Substitutions in a nanobody designed against a DUF2285 domain-containing protein

The starting design is a nanobody (VHH) modelled against a largely helical site on a DUF2285 domain-containing protein from Sphingomonadaceae. All structures and binding effects here are computed, and only experiments could confirm them.

Target: MPCTVFEVRRLAPEASVATRYDQQHFVTYARLLSAERAGADWREAASSILLCDVDRDPDGSRQCWESHLARAHWVVGA

Starting design: QVQLQESGGGLVQAGGSLRLSCAASGQIRSVRFMGWFRQAPGKEREFVALIDLGRGFAYYADSVQGRFTISRDNAETTVYLQMNSLKPEDTAVYYCAADDDFLNLLGGNPPYWGQGTQVTVSS

Predicted starting complex, target first:
């Protein structure tokens, strides 16, 4: 599956329409949702998928993960 | 069951354009997403583009971003792939696919596929 890594922002968008950021990160969103279905720990998902430094900044990493996961559900959810 | 039928493939010179169509029939309300994949000889089938039929959001592989456009006809459940600025590396059999699950479709494992249409781009 083709994949491009764009810079991940600290917080995902909250717009009511798909944004360019969403179009650049839909594979990231898919990976987050797949990890969630597999029961992965949020720290693993944040570090491996969103490239957060969870040990150095756990609160920021949690916010990044939460915002992107919520966005992923909105963008690709039914 | 959903049936998908591609059309519009053919031979075109590099730099040219081609528009593919995928007509869906059957239980079409059971799918939310439709997309295009392609497979060149000796290579794995790869994602090209997908569209959320409900919201109209479109997503593209990096290799086609800015050159290809996926769209739909709201009066019919037909999805189009407009291919501009075609390159020889776009040569492949193009397949239409559909699913109600974004992750299955994006991952190349949807339940519904068309028969494929050949696109050949000559230099």
């Amino acid at each position: 599956m083709p994949c491009t890594v764009f810079e991940v922002r600290r917080l995902a968008p909250e717009a009511s329409v798909a944004t360019r950021y969403d179009q650049q990160h839909f594979v990231t969103y898919a990976r987050l949702l797949s990890a969630e279905r597999a029961g992965a720990d949020w720290r693993e998902a944040a570090s491996s998928i969103l490239l957060c430094d969870v040990d150095r900044d756990p609160d920021g990493s949690r916010q990044c993960w939460e915002s992107h996961l919520a966005r992923a559900h909105w963008v690709v959810g039914a | 069951q959903v049936q998908l039928q591609e059309s519009g493939g053919g031979l075109v010179q590099a730099g040219g354009s081609l528009r593919l169509s995928c007509a869906a029939s059957g239980q079409i309300r059971s799918v939310r997403f439709m997309g295009w994949f392609r497979q060149a000889p000796g290579k794995e089938r790869e994602f090209v583009a997908l569209i959320d039929l409900g919201r109209g959001f479109a997503y593209y592989a990096d290799s086609v971003q800015g050159r290809f456009t996926i769209s739909r006809d709201n009066a019919e459940t037909t999805v189009y792939l407009q291919m501009n600025s075609l390159k020889p590396e776009d040569t492949a059999v193009y397949y239409c696919a559909a699913d109600d699950d974004f992750l299955n479709l994006l991952g190349g494992n949807p339940p519904y596929w068309g028969q494929g249409t050949q696109v050949t781009v000559s230099s």

Numbering is sequential along each chain, not by an antibody scheme. In CDR1, Arg32 hydrogen-bonds to the backbone of target Gly77. In CDR2, Phe57 rests against target Val17, Ala18 and Trp74. In CDR3, Phe102 meets target Phe26 and Val76, Leu103 lies along target Ala30, Leu33 and Arg37, and Asp101 forms a salt bridge with that arginine. Substitutions are always in the binder, and each round is built on and compared with the best design so far.

Round 1. With tyrosine in place of Arg32 and isoleucine in place of Phe57, computed binding falls sharply. The variant cannot be placed reliably, so its contacts are unknown. Losing the arginine's hydrogen bond or the phenylalanine's broad face could be responsible.

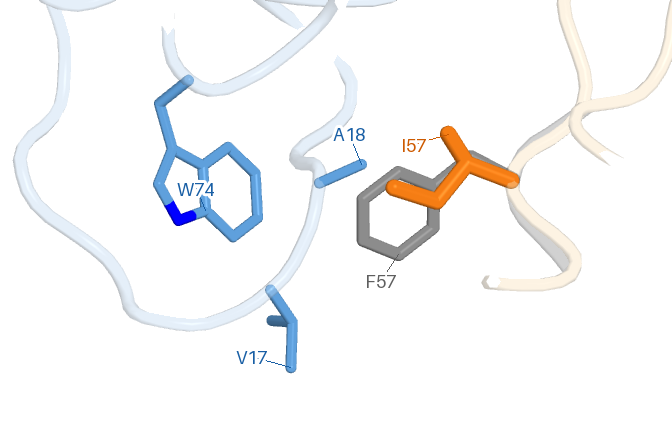
Isoleucine in place of Phe57 near target Val17, Ala18 and Trp74, with the old side chain gray, the new one orange and target residues blue. Only one of the repeated predictions is pictured each time, with dashes for its possible hydrogen bonds; the text follows the consensus of the predictions, so the two can differ.

Round 2. Methionine in place of Phe57 and aspartate in place of Leu103 give a much poorer predicted binder. Again no dependable pose emerges. A carboxylate probably suits the nonpolar surface of target Ala30 and Leu33 badly, despite nearby Arg37, but its effect cannot be separated from the methionine's.

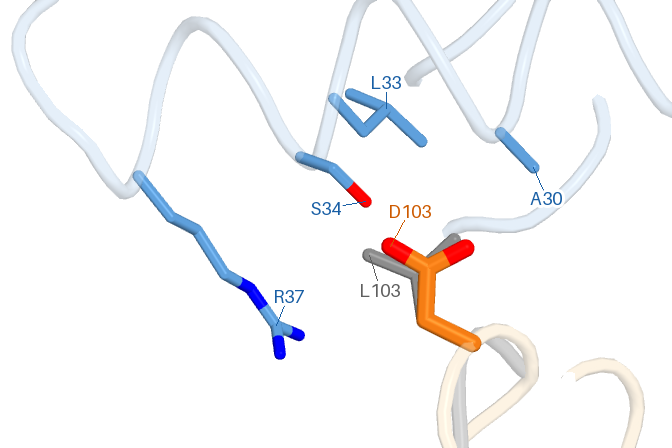
Aspartate in place of Leu103, laid onto the earlier pose, with target Ala30, Leu33, Ser34 and Arg37.

Round 3. Tyrosine in place of Phe33 and isoleucine in place of Asp52 are predicted to strengthen binding, and both are kept. The old residues only graze target Val76 and Val75, respectively. Tyr33 now leans on Val76 and hydrogen-bonds to its backbone, while Ile52 contacts both valines, plausibly a better match than a charged group. Binder Leu50 reaches target Phe26, and Phe57 trades target Val17 and Trp74 for Asp22.

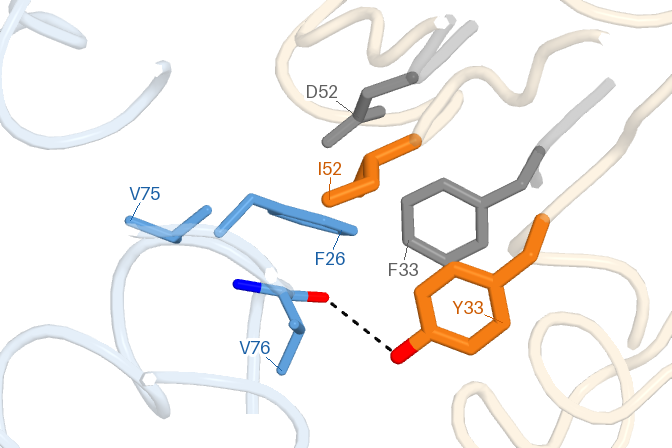
Isoleucine in place of Asp52 and tyrosine in place of Phe33, with target Phe26, Val75 and Val76.

Round 4. With phenylalanine in place of Tyr33 and serine in place of Phe57, computed binding goes down. Phe33 still touches target Val76 but lacks the hydrogen-bonding hydroxyl. Serine gives up the ring's contacts with target Ala18, Asp22, Gln23, Phe26 and Val75, probably being too small to span them.

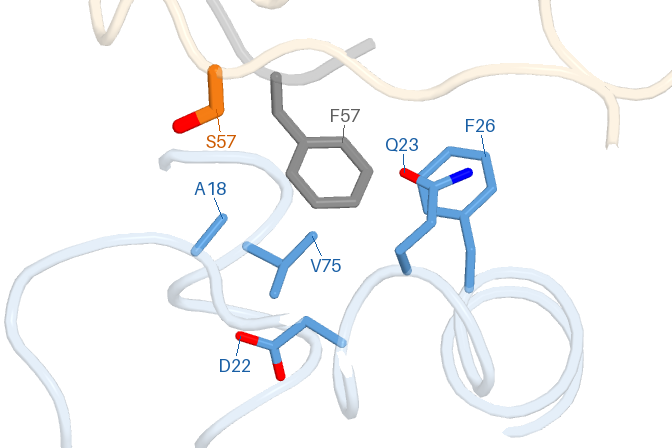
Serine in place of Phe57, with target Ala18, Asp22, Gln23, Phe26 and Val75.

Round 5. Aspartate in place of Tyr33 and valine in place of Ile52 leave predicted binding about level, and neither is adopted. Asp33 makes no lasting contact, while Val52 holds target Val76 but not Val75. The tyrosine's hydrogen bond thus appears dispensable, and a nonpolar residue at 52 may matter more.

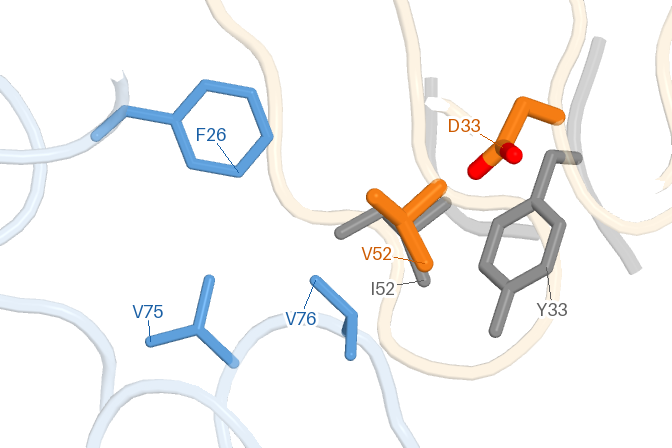
Valine in place of Ile52 and aspartate in place of Tyr33, with target Phe26, Val75 and Val76.

Round 6. Lysine in place of Arg32 and aspartate in place of Asn104 make little difference to computed binding and are not kept. Lysine loses the hydrogen bond to target Gly77, suggesting that this bond is also expendable. Asp104, like the asparagine, only brushes target Arg37 and forms no salt bridge.

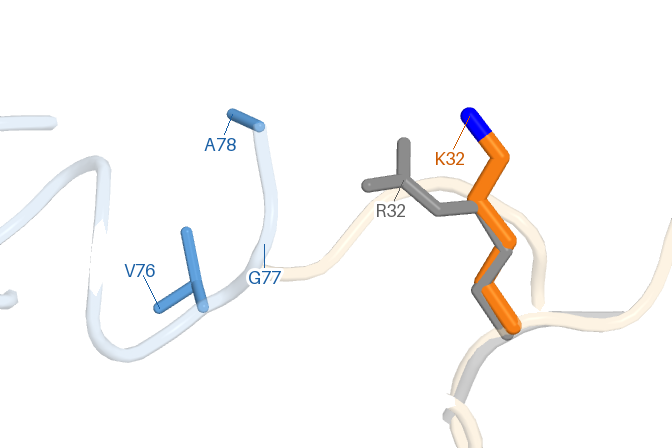
Lysine in place of Arg32, with target Val76, Gly77 and Ala78.

Round 7. Arginine in place of Gly54 and arginine in place of Asn104 give a better predicted binder, and both are carried forward. Position 54 has no steady hold on the target before or after, and 104 loses its faint touch on target Arg37. The contacts do not explain the gain.

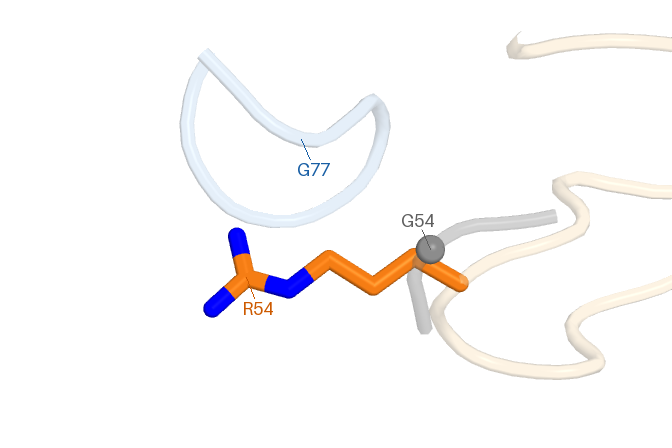
Arginine in place of Gly54, with target Gly77.

Round 8. Methionine in place of Phe102 and phenylalanine in place of Arg104 are predicted to weaken binding greatly. Met102 keeps target Phe26 and Val76 but exchanges Leu33 for Ala30, while position 104 stays out of contact. Binder Leu103 loses target Leu33 and Arg37, and Tyr33 loses its hydrogen bond. The rigid ring at 102 may help seat its neighbours.

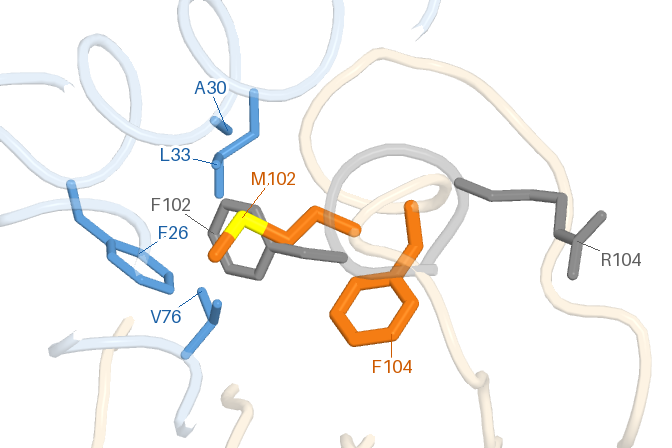
Methionine in place of Phe102 and phenylalanine in place of Arg104, with the old binder laid onto the new pose beside target Phe26, Ala30, Leu33 and Val76.

Round 9. Histidine in place of Arg32 and serine in place of Phe57 yield a poorer predicted binder. His32 settles against target Ala78, which the arginine only skims in the preceding model. Serine again leaves the ring's site vacant, and binder Ile52 and Arg55 lose target Val75, so position 57 is the likelier cause.

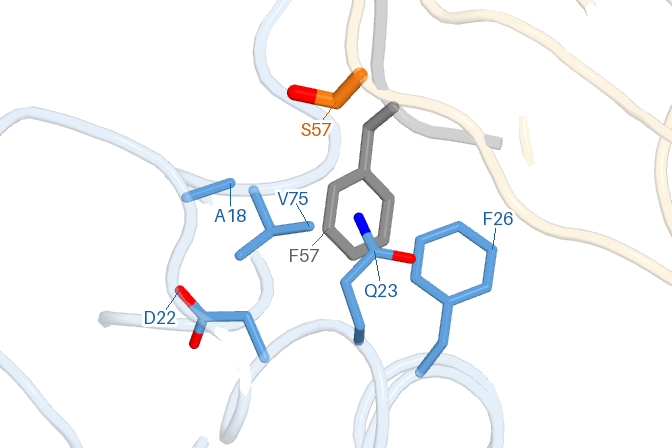
Serine in place of Phe57, with target Ala18, Asp22, Gln23, Phe26 and Val75.

Round 10. With tyrosine in place of Phe57 and glycine in place of Leu106, computed binding drops steeply. Tyr57 retains target Ala18, Gln23 and Val75 but loses Asp22 and Phe26. Glycine removes a marginal contact with target Ala30, and binder Phe102 loses target Leu33. The added hydroxyl may fit poorly, or glycine may loosen CDR3.

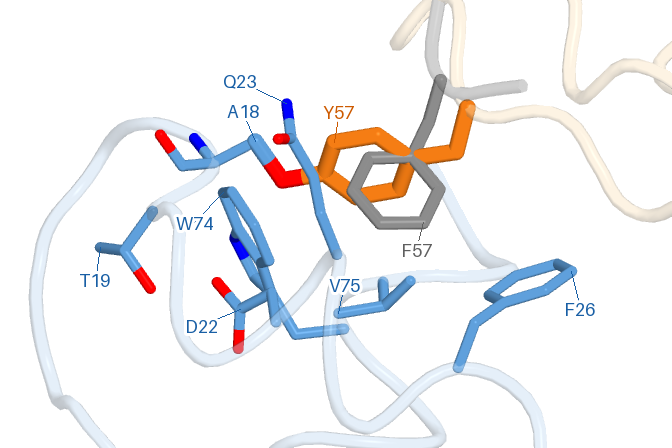
Tyrosine in place of Phe57, with target Ala18, Thr19, Asp22, Gln23, Phe26, Trp74 and Val75.

Round 11. Lysine in place of Tyr33 and phenylalanine in place of Leu103 make a far poorer predicted binder. Lys33 reproduces the tyrosine's contacts with target Val76, and Phe103 adds target Ala30 to Leu33, Ser34 and Arg37. However, binder Leu50, Phe57 and Phe102 lose target Phe26, Ala18 and Leu33, respectively. The bulkier ring may disturb the surrounding fit, though lysine could contribute.

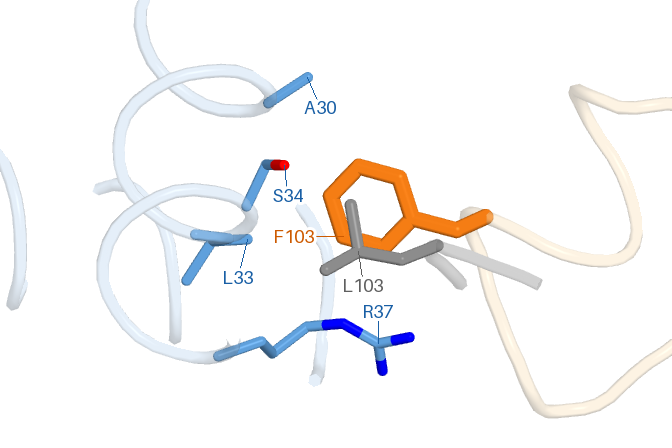
Phenylalanine in place of Leu103, with target Ala30, Leu33, Ser34 and Arg37.

Round 12. With threonine in place of Ile28 and phenylalanine in place of Leu105, computed binding goes up, and both are retained. Neither position, in CDR1 and CDR3 respectively, engages the target steadily before or after, so the contacts offer no explanation.

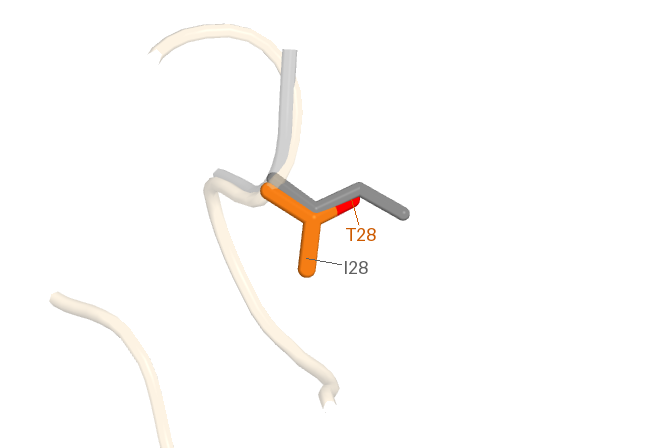
Threonine in place of Ile28, with no target residue close enough to draw.

Round 13. Tyrosine in place of Leu50 and histidine in place of Tyr59 are predicted to weaken binding substantially. Both CDR2 positions touch target Phe26 before and after. Crowding by the larger residue at 50 is conceivable, but the contacts show no cause.

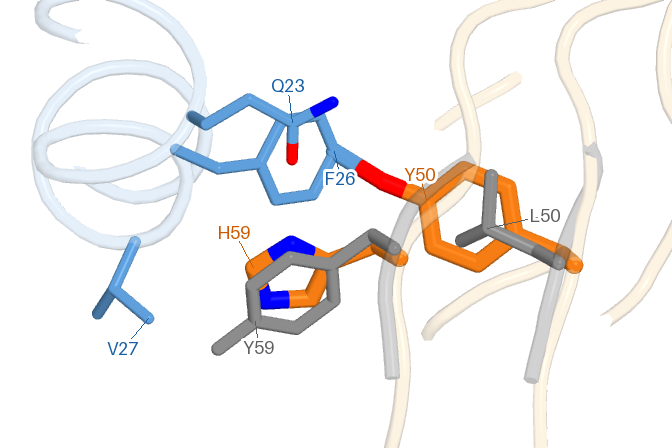
Histidine in place of Tyr59 and tyrosine in place of Leu50, with target Gln23, Phe26 and Val27.

Round 14. Histidine in place of Tyr59 and arginine in place of Leu106 leave computed binding essentially unchanged and are set aside. The pose moves: His59 meets target Val27 as well as Phe26, Arg106 loses the leucine's light contacts, and hydrogen bonds to target Val76 and Gln23 disappear. Tolerance of histidine here points toward Tyr50 as the problem in round 13, without proving it.

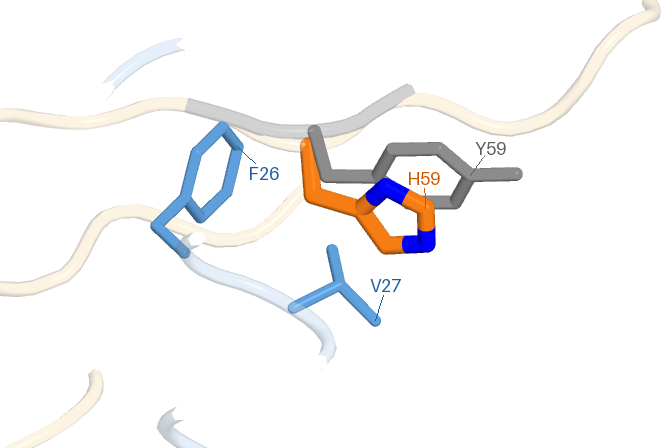
Histidine in place of Tyr59, with the old binder laid onto the new pose beside target Phe26 and Val27.

Round 15. With isoleucine in place of Arg32 and isoleucine in place of Asp101, computed binding goes down markedly. Ile32 trades the hydrogen bond to target Gly77 for contact with Val76, and Ile101 cannot form the salt bridge to target Arg37. Binder Asp100 takes over that bridge in a shifted pose, while Leu50 and Phe57 lose target Phe26. Asp101 may therefore help fix the binder's orientation.

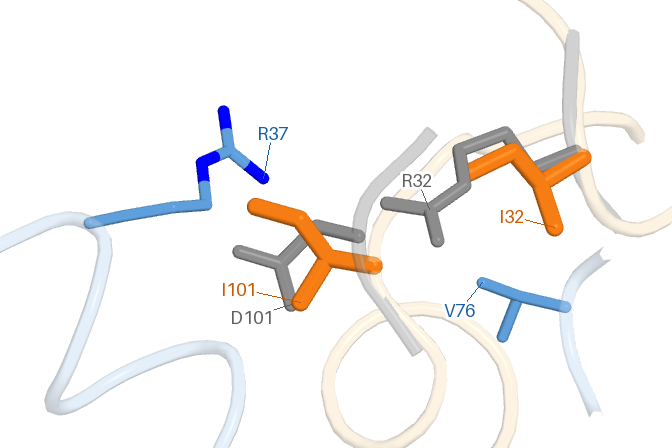
Isoleucines in place of Arg32 and Asp101, with the old binder laid onto the new pose beside target Arg37 and Val76.

Round 16. Serine in place of Phe57 and methionine in place of Leu106 are predicted to weaken binding. Met106 makes fuller contact with target Phe26 than leucine does, but Ser57 again holds nothing, and binder Ile52 loses target Val75. Similar declines with different accompanying substitutions implicate the missing ring.

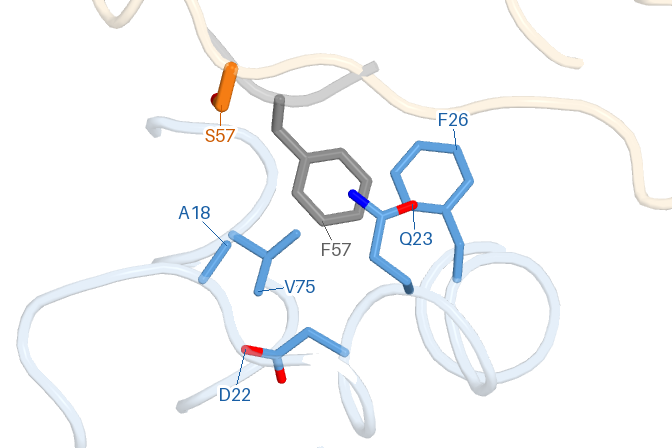
Serine in place of Phe57, with target Ala18, Asp22, Gln23, Phe26 and Val75.

The best design overall comes from round 12. It carries Thr28, Tyr33, Ile52, Arg54, Arg104 and Phe105, has a confidently modelled interface, and is a far better predicted binder than the start.

Final design: QVQLQESGGGLVQAGGSLRLSCAASGQTRSVRYMGWFRQAPGKEREFVALIILRRGFAYYADSVQGRFTISRDNAETTVYLQMNSLKPEDTAVYYCAADDDFLRFLGGNPPYWGQGTQVTVSS

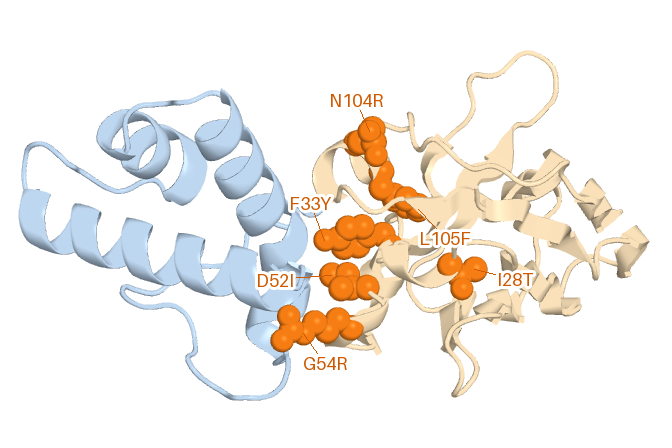
The final complex, with the target pale blue, the binder pale orange and side chains that differ from the start as orange spheres.

For this target, the predictions favor nonpolar cover over its Phe26, Leu33, Val75 and Val76. The binder supplies this with phenylalanine at 57 and 102, leucine at 50 and 103, and a branched aliphatic residue at 52. Polar anchors surround that core: Asp101 pairs with target Arg37, and Arg32, Tyr33, Arg55 and the backbone of Ala58 hydrogen-bond to target Gly77, Val76, Trp74 and Gln23, respectively. Positions 32, 33 and 59 tolerate some change.

Because substitutions come in pairs, individual effects remain inferences. The predictions argue most consistently against replacing Phe57. They also discourage methionine at 102, larger rings at 50 or 103, aspartate at 103, glycine at 106 and removing the charge at 101.